# Design review: a nanobody against an Actinomadura carrier domain-containing protein

The target is a carrier domain-containing protein from Actinomadura.

Target sequence: MKLFRGRDTRGRVLSLLAKSQPGLSASGLRGDQRLQEDLGLDSLSVVAVAVRLHEELGVDLAALAERAPSVVTVDDLVKTVESLTDGAE

Starting nanobody, numbered sequentially along the chain: QVQLVESGGGLVQAGGSLRLSCAASGSVGVIVEMGWYRQAPGKERELVAAIDFFSWTKYADSVKGRFTISRDNAKNTVYLQMNSLKPEDTAVYYCNFDLLYLRGGRREFYDYWGKGTPVTVSS

The two are predicted to dock like this:
């Protein structure tokens, strides 16, 4: 598993979210939007996002699942991903 | 291969409570969703409650406010707390796990069901 660059985590998370739903763009996402109620993610799409976070950013899926009850908004997800990955240099 | 084991059913008086448990044995991979369904004799199986990877929940209208679904990730277990039980809740309750396995770059989805646990609510 490769370390990712910490300064680009938000952008990469927003890009993955935008890919998860038709009609979303990374530039249109705001941190206060709720993943389920505002963005319309369902159970399958949220798992697809989780798998991509694992594959692209090295996020441990078990650890993400443990943190999931605290993940409601876009910013919650970004901060969770940041906490589960190490920043480089 | 996964096996699901339900427990906690039984006979209870109306107004009472029961807690159902369902534990998955074996390698579960990634849990997409876990849930409880019920089937009364001569009726179709219906969703009671479900909880997903992000612990988002959904409930049948008939149980909202009375039933609570929850999970324990370390034990691969889903629970259904059933309060204020009514005779209409009498059914066989089945747990269901919807699972994802990551195998050599492939995503493989599997759907597993428990054998069912009877719940009888007497008036």
């Amino acid at each position: 598993m490769k370390l990712f660059r910490g300064r680009d985590t938000r952008g990469r998370v927003l890009s993955l979210l935008a890919k998860s739903q038709p009609g979303l763009s990374a530039s249109g996402l705001r941190g206060d939007q709720r993943l389920q109620e505002d963005l319309g993610l369902d159970s399958l799409s949220v798992v697809a996002v989780a798998v991509r976070l694992h594959e692209e950013l090295g996020v441990d899926l078990a650890a993400l699942a443990e943190r999931a009850p605290s993940v409601v908004t876009v910013d919650d997800l970004v901060k969770t991903v940041e906490s589960l990955t190490d920043g480089a240099e | 291969q996964v096996q699901l084991v339900e427990s906690g059913g039984g006979l209870v008086q109306a107004g009472g409570s029961l807690r159902l448990s369902c534990a998955a044995s074996g390698s579960v991979g990634v849990i997409v969703e876990m849930g409880w369904y019920r089937q009364a004799p001569g009726k179709e199986r219906e969703l009671v409650a479900a909880i997903d990877f992000f612990s988002w929940t959904k409930y049948a209208d008939s149980v909202k406010g009375r039933f609570t679904i929850s999970r324990d990730n370390a034990k691969n277990t889903v629970y259904l707390q059933m309060n204020s039980l009514k005779p209409e809740d009498t059914a066989v309750y089945y747990c269901n796990f919807d699972l994802l396995y990551l195998r050599g770059g492939r995503r493989e989805f599997y759907d597993y069901w428990g054998k069912g646990t009877p719940v009888t609510v007497s008036s």

All structures and binding effects here are computed, not measured.

## Contacts with target Ser43, Val47 and Glu55

The first variant changes binder aspartate 52 to tyrosine. Asp52, in CDR2, rests against the target's Ser43 and hydrogen bonds to it. The edit is predicted to make the binder far less potent than the starting design. Tyr52 still touches the serine, but both its hydrogen bond and the one from binder Glu33 are gone. The ring probably crowds a small polar site, and the start remains the working design.

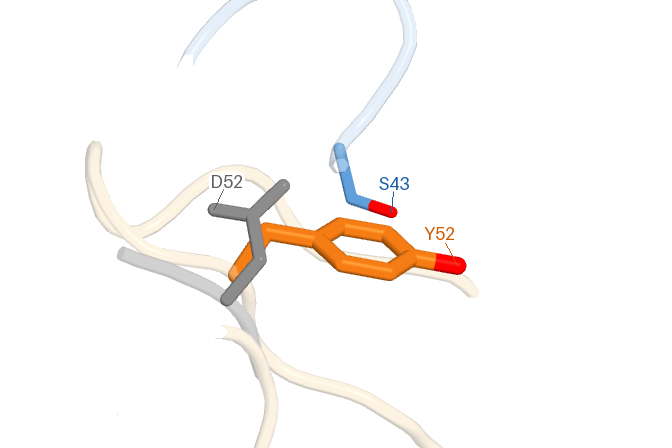
Aspartate 52 to tyrosine beside target Ser43, with the old side chain gray, the new one orange and the target's residues blue. The close-ups each come from a single predicted structure, whose polar contacts are dashed; the text counts only contacts that most of the models share.

In CDR3, arginine 107 to phenylalanine replaces a residue that lies on the target's Val51 and forms a salt bridge with its Glu55. Modelled binding worsens sharply. The variant cannot be placed reliably, which suggests that a ring does not compensate for the lost positive charge.

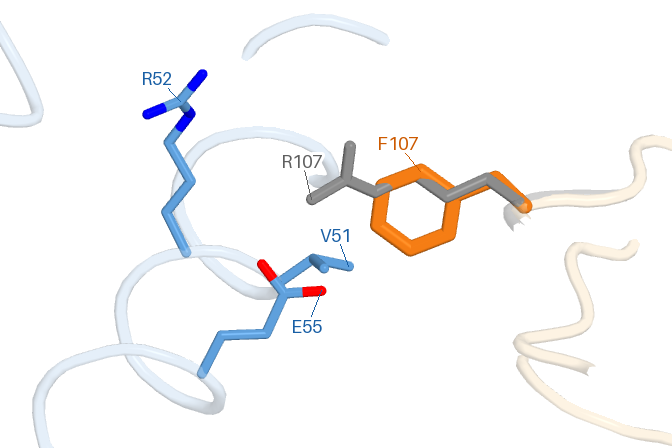
Arginine 107 to phenylalanine, overlaid on the earlier pose, with target Val51, Arg52 and Glu55.

Valine 32 to alanine shortens a CDR1 side chain that sits against the target's Val47. The model suggests that this hinders recognition. Ala32 only grazes that valine, so the missing methyl groups probably supplied useful hydrophobic contact.

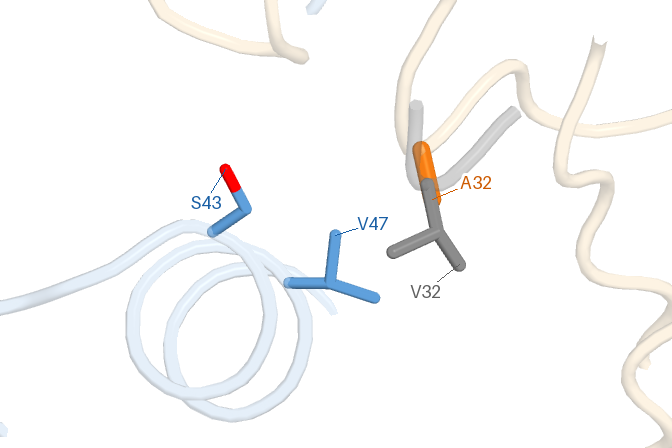
Valine 32 to alanine, with target Ser43 and Val47.

Arginine 107 to glycine removes the binder side chain that reaches the target's Val51 and Glu55. This variant shows greatly reduced binding in the prediction. No dependable complex emerges, and both the lost charge and a more flexible CDR3 could contribute.

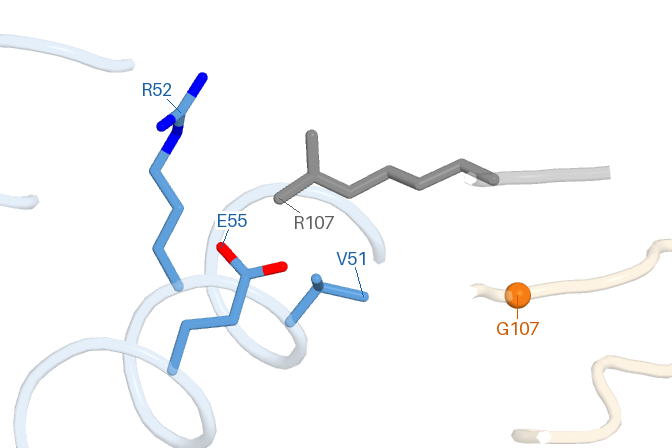
Arginine 107 to glycine, with target Val51, Arg52 and Glu55.

The next variant combines valine 30 to leucine, valine 32 to isoleucine and arginine 107 to phenylalanine. On the target, the first position brushes Val47 and Leu61, the second meets Val47, and the third reaches Val51 and Glu55. The computed consequence is a large loss in complex formation, with no trustworthy pose. Phe107 did as badly alone, so the two CDR1 edits cannot be judged.

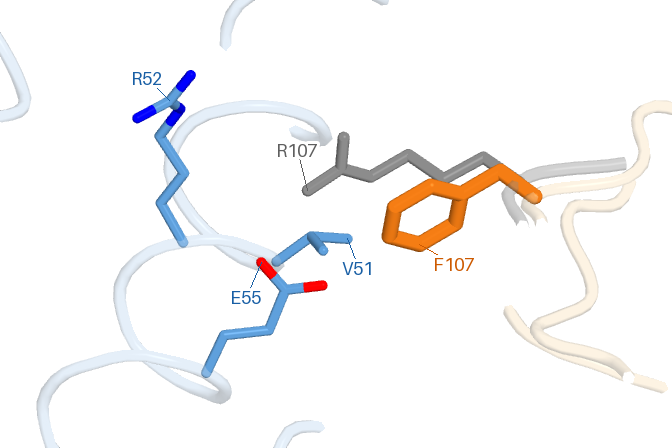
Arginine 107 to phenylalanine in the combined variant, overlaid on the earlier pose, with target Val51, Arg52 and Glu55.

Aspartate 52 to proline again replaces the CDR2 partner of the target's Ser43. The edit is expected to leave the binder much less potent, and its placement is uncertain. Proline has no side-chain group for hydrogen bonding and restricts the backbone, either of which could upset this site. The working design is still the starting sequence.

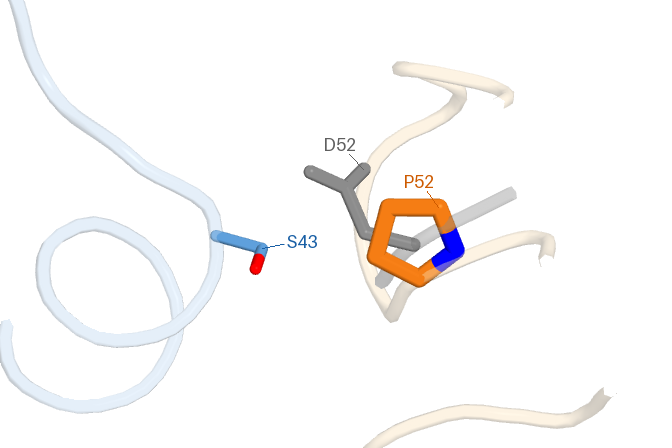
Aspartate 52 to proline, with target Ser43.

## The surface around target Leu61 and Ser43

Phenylalanine 53 to tyrosine adds a hydroxyl to a CDR2 ring nestled among the target's helical residues Val47, Ala50, Leu64 and Ala65. Predicted binding improves. Tyr53 keeps those contacts and adds a hydrogen bond to the backbone of target Leu61, which probably anchors the ring without sacrificing its hydrophobic fit. Tyr53 enters the working design.

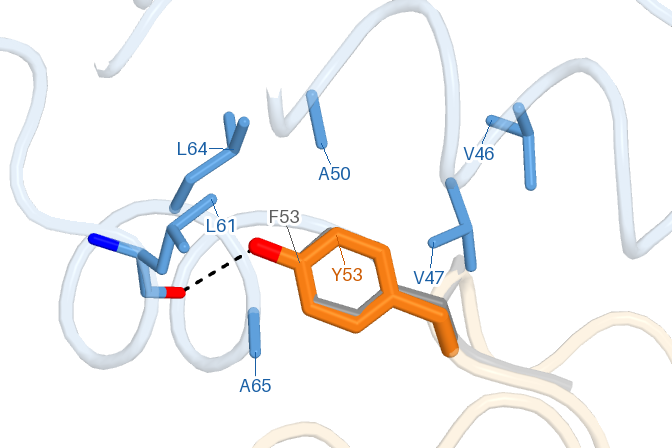
Phenylalanine 53 to tyrosine, with target Val46, Val47, Ala50, Leu61, Leu64 and Ala65.

Valine 30 to phenylalanine enlarges a CDR1 residue that only skims the target's Leu61. The model suggests that this severely hinders recognition, and it gives no reliable arrangement of the two chains. There may be too little room for a ring, or the loop may change shape.

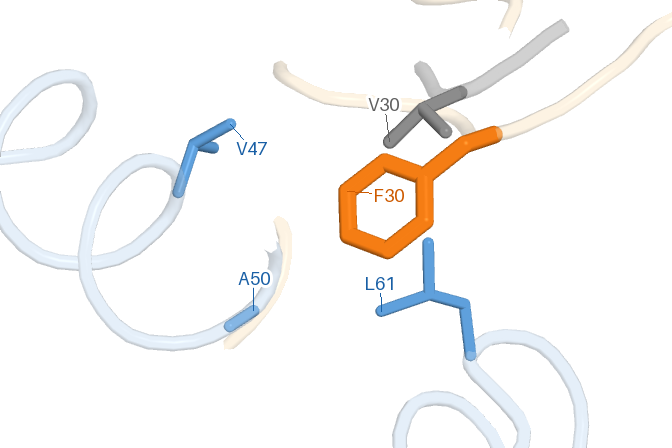
Valine 30 to phenylalanine, with target Val47, Ala50 and Leu61.

Methionine 34 to alanine, aspartate 52 to asparagine and tyrosine 110 to histidine come together. Binder Asp52 hydrogen bonds to the target's Ser43, while Met34 in CDR1 and Tyr110 in CDR3 make no lasting contact. The variant shows improved predicted binding, and all three edits join the working design. Asn52 keeps the hydrogen bond, Ala34 and His110 still lack steady contacts, and binder Val32 now also leans on the serine. The site evidently tolerates a neutral amide of aspartate's size, but the gain cannot be assigned to any one edit.

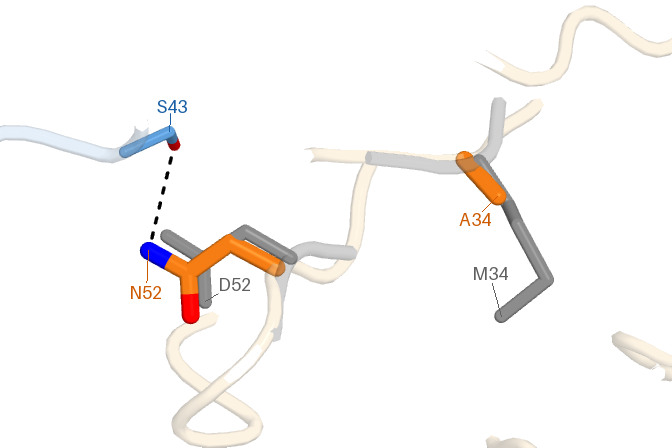
Aspartate 52 to asparagine and methionine 34 to alanine, with target Ser43.

## The helical patch beneath binder position 53

Tyrosine 53 to phenylalanine takes the hydroxyl off a ring that now touches the target's Val46, Val47, Ala50, Leu64 and Ala65 and bonds to its Leu61 backbone. The consequence for modelled complex formation is a loss. Phe53 gives up the hydrogen bond and the Val46 contact. The comparison favors the hydroxyl in both directions, and Tyr53 stays.

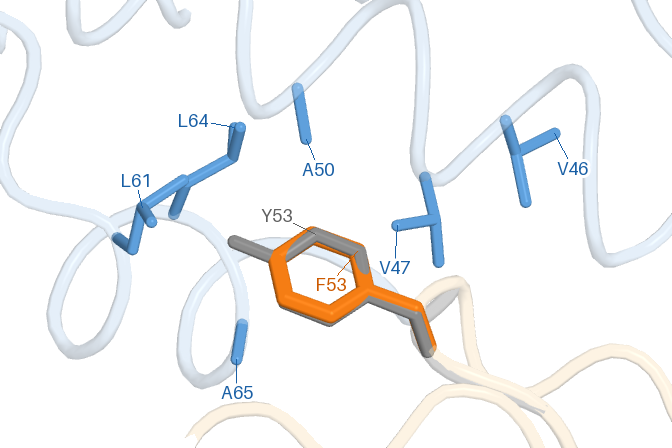
Tyrosine 53 to phenylalanine, with target Val46, Val47, Ala50, Leu61, Leu64 and Ala65.

Tyrosine 53 to valine puts a short, branched side chain on the same patch. This is predicted to render the binder far less potent. Val53 reaches only the target's Val47 and Ala65. Binder Val32 loses its contact with target Ser43, Glu33 its hydrogen bond to that serine, and Phe54 its contact with target Ala68. Binder Val30 and Leu102 pick up target Leu61 and His54, respectively. The interface seems to shift when the ring no longer fills this space.

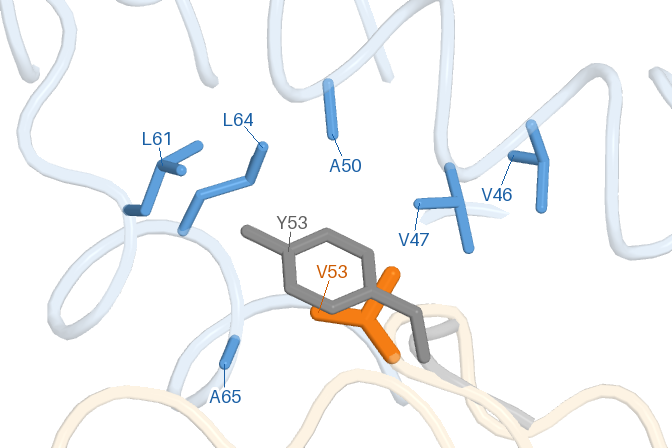
Tyrosine 53 to valine, with target Val46, Val47, Ala50, Leu61, Leu64 and Ala65.

Another variant joins tyrosine 53 to arginine with two CDR3 edits, leucine 100 to phenylalanine and leucine 102 to tyrosine. Tyr53 covers the helical patch, Leu100 grazes the target's Val47 and Val51, and Leu102 rests on that same Val51. Computed binding worsens greatly, and no pose is dependable. A charge on the hydrophobic patch is a plausible cause, though either new ring could also interfere.

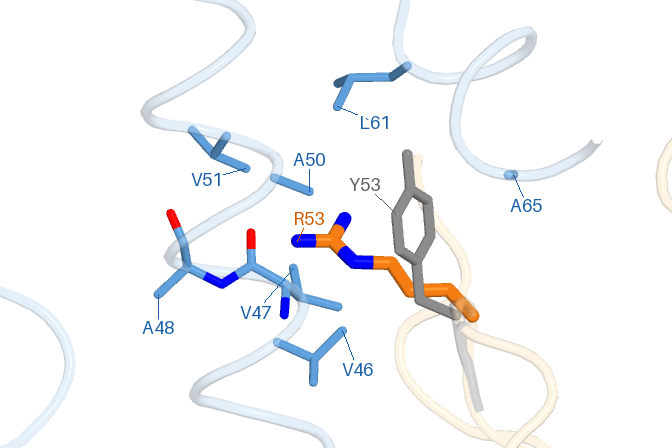
Tyrosine 53 to arginine, overlaid on the earlier pose, with target residues including Val47, Ala50, Leu61 and Ala65.

## CDR3 contacts and the aromatic residues of CDR2

Arginine 107 to phenylalanine is now made in the updated working design, where the arginine pairs with the target's Glu55 and lies near its like-charged Arg52. The model suggests that the edit strongly hinders recognition. The complex is again unresolved, so any relief from repulsion appears to count for less than the attraction lost.

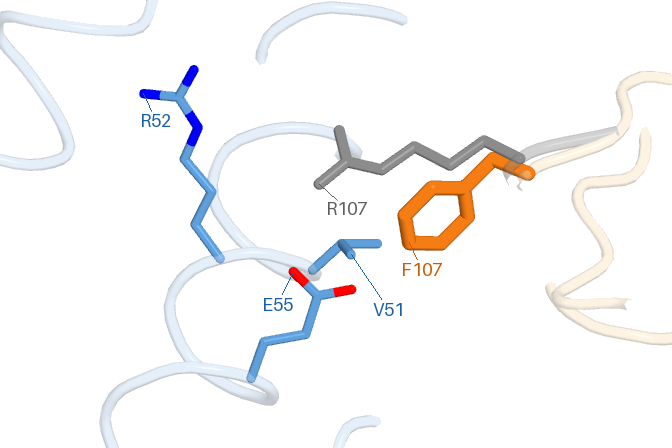
Arginine 107 to phenylalanine, overlaid on the working design's pose, with target Val51, Arg52 and Glu55.

Phenylalanine 54 to arginine, leucine 102 to aspartate and phenylalanine 109 to glycine are made together. Phe54 in CDR2 contacts the target's Leu35, Val46, Leu64, Ala68 and Val71, while the two CDR3 residues cover its Val51 and Leu44, respectively. The variant shows much weaker predicted binding and no credible pose. Stripping hydrophobic contact from several places probably explains this, but the individual costs are unknown.

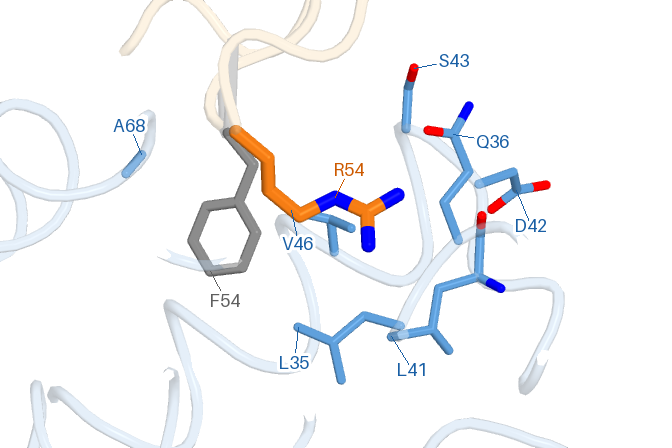
Phenylalanine 54 to arginine, overlaid on the earlier pose, with target residues including Leu35, Val46 and Ala68.

Phenylalanine 109 to tyrosine adds a hydroxyl to the CDR3 ring lying on the target's Leu44. The computed consequence for complex formation is essentially no difference. Tyr109 makes the same contact, and its hydroxyl apparently finds no partner. The working design keeps Phe109.

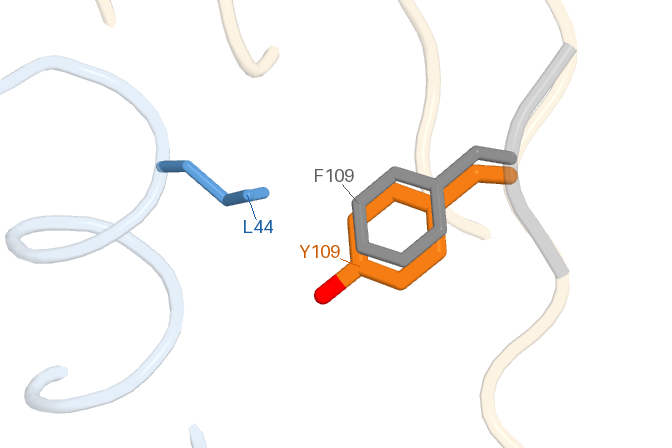
Phenylalanine 109 to tyrosine, with target Leu44.

Isoleucine 31 to proline, tyrosine 53 to phenylalanine and arginine 107 to lysine span all three CDRs. The old residues respectively brush the target's Val47, cover its helical patch while bonding to Leu61, and pair with its Glu55. The combination is expected to make the binder less potent. Pro31 still brushes the valine, Phe53 keeps the packing without the hydrogen bond, and Lys107 only grazes target Val51, with no salt bridge. Phe53 alone was a comparable setback, so lysine may be better tolerated than phenylalanine or glycine at 107, perhaps because it keeps the charge.

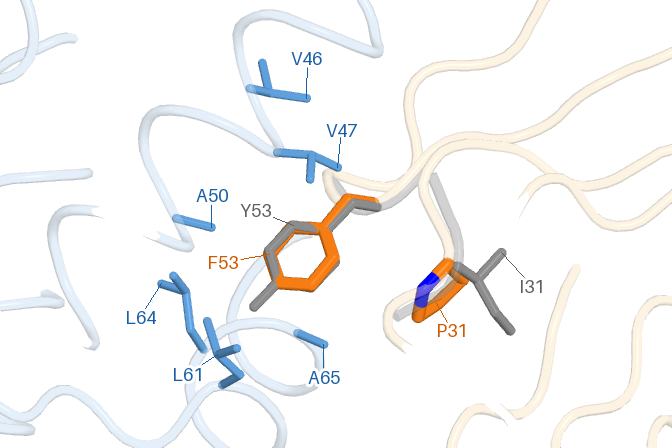
Tyrosine 53 to phenylalanine and isoleucine 31 to proline, with target residues including Val47, Leu61 and Leu64.

## The target helix from Ser43 to Val51 and its neighbors

Phenylalanine 54 to leucine trims the CDR2 residue that meets the target's Leu35, Val46, Leu64, Ala68 and Val71. Modelled binding improves, and Leu54 joins the working design. Of those target residues, it retains only Val46 and Ala68, so the contacts do not explain the gain. A smaller hydrophobic side chain may let the loop settle more comfortably.

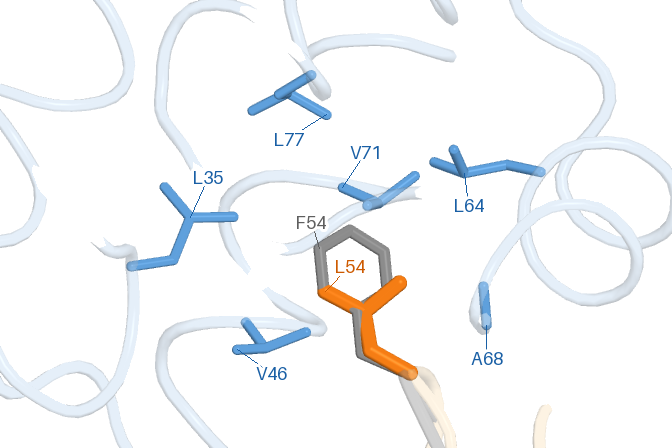
Phenylalanine 54 to leucine, with target Leu35, Val46, Leu64, Ala68, Val71 and Leu77.

Asparagine 52 to histidine replaces the binder amide that touches and hydrogen bonds to the target's Ser43. The model suggests that this greatly hinders recognition, leaving the pose uncertain. Histidine can form hydrogen bonds, so its bulk or geometry is the likelier problem, as with tyrosine here.

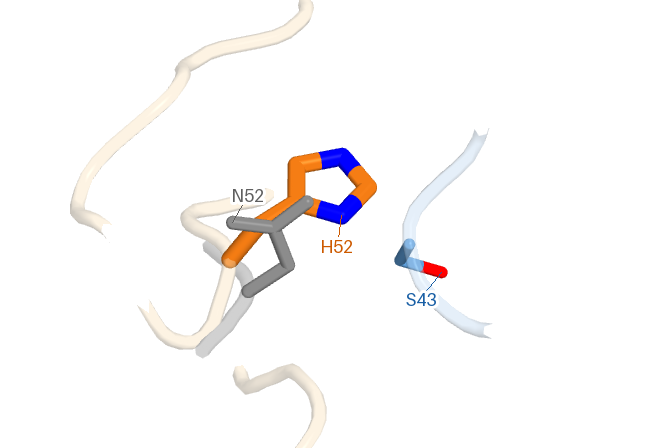
Asparagine 52 to histidine, with target Ser43.

Leucine 100 to glutamine puts a polar group at a CDR3 position in light contact with the target's Val47 and Val51. The variant shows sharply reduced binding in the model and is not kept. Gln100 skims both valines and target Leu44. Elsewhere, binder Glu33 and Tyr53 stop packing against target Ser43 and Leu61, respectively, and binder Asn73 loses its hydrogen bond to target Glu66. Binder Val30 gains contact with target Val47, and binder Arg71 bonds to the backbone of target Ala65. An amide beside this nonpolar surface may shift how the whole nanobody sits.

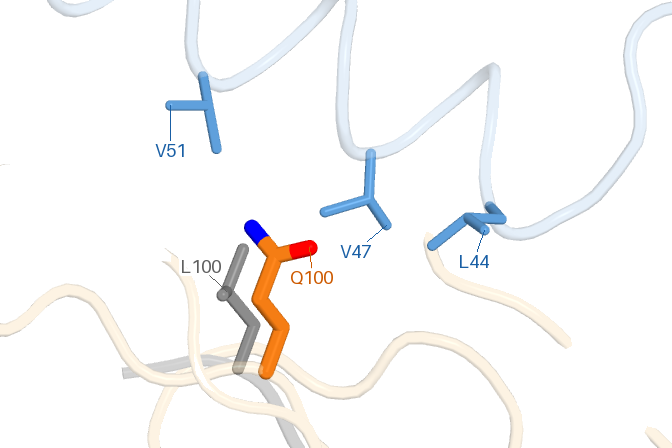
Leucine 100 to glutamine, with target Leu44, Val47 and Val51.

## The whole interface

The best design overall carries methionine 34 to alanine, aspartate 52 to asparagine, phenylalanine 53 to tyrosine, phenylalanine 54 to leucine and tyrosine 110 to histidine. Its predicted binding is far better than that of the start, and its interface is modelled with confidence.

Final sequence: QVQLVESGGGLVQAGGSLRLSCAASGSVGVIVEAGWYRQAPGKERELVAAINYLSWTKYADSVKGRFTISRDNAKNTVYLQMNSLKPEDTAVYYCNFDLLYLRGGRREFHDYWGKGTPVTVSS

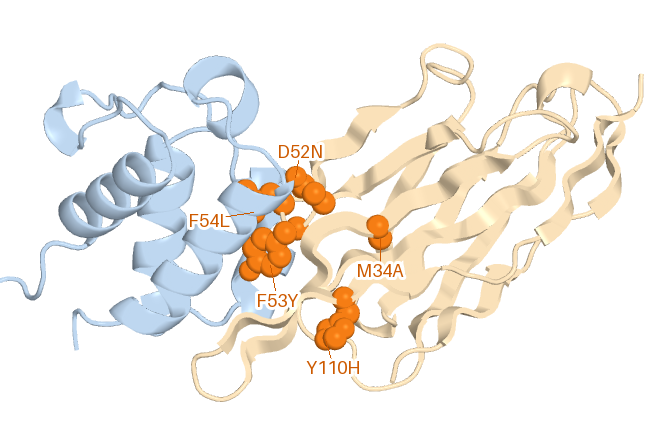
The whole final complex, with the target pale blue, the binder pale orange and the side chains that differ from the start as orange spheres.

The predictions favor a binder that covers the target's hydrophobic helical surface and adds a few well-placed polar groups, with CDR2 at the center. Position 53 does best as tyrosine, whose ring fills the patch around target Val47 and Leu64 while it hydrogen bonds to the Leu61 backbone. Position 52 suits a small polar residue, asparagine or aspartate, sharing target Ser43 with binder Glu33. Leucine is preferred to phenylalanine at 54. Binder Trp56 covers the target's Leu35, Gln36, Leu41 and Val46, and framework Asn73 bonds to its Glu66, though no variant tests either residue or Glu33.

Around that center, the predictions favor binder Val32 against target Val47, hydrophobic Leu100 and Leu102 near target Val51, and phenylalanine or tyrosine at 109 over target Leu44. They also favor a positive side chain at 107 facing target Glu55, with arginine the best supported. They argue against rings or proline at 52, a short side chain at 53, alanine at 32, phenylalanine at 30, glutamine at 100, and phenylalanine or glycine at 107. As binder positions 30 and 100 suggest, a residue that hardly touches this target is not necessarily free to change.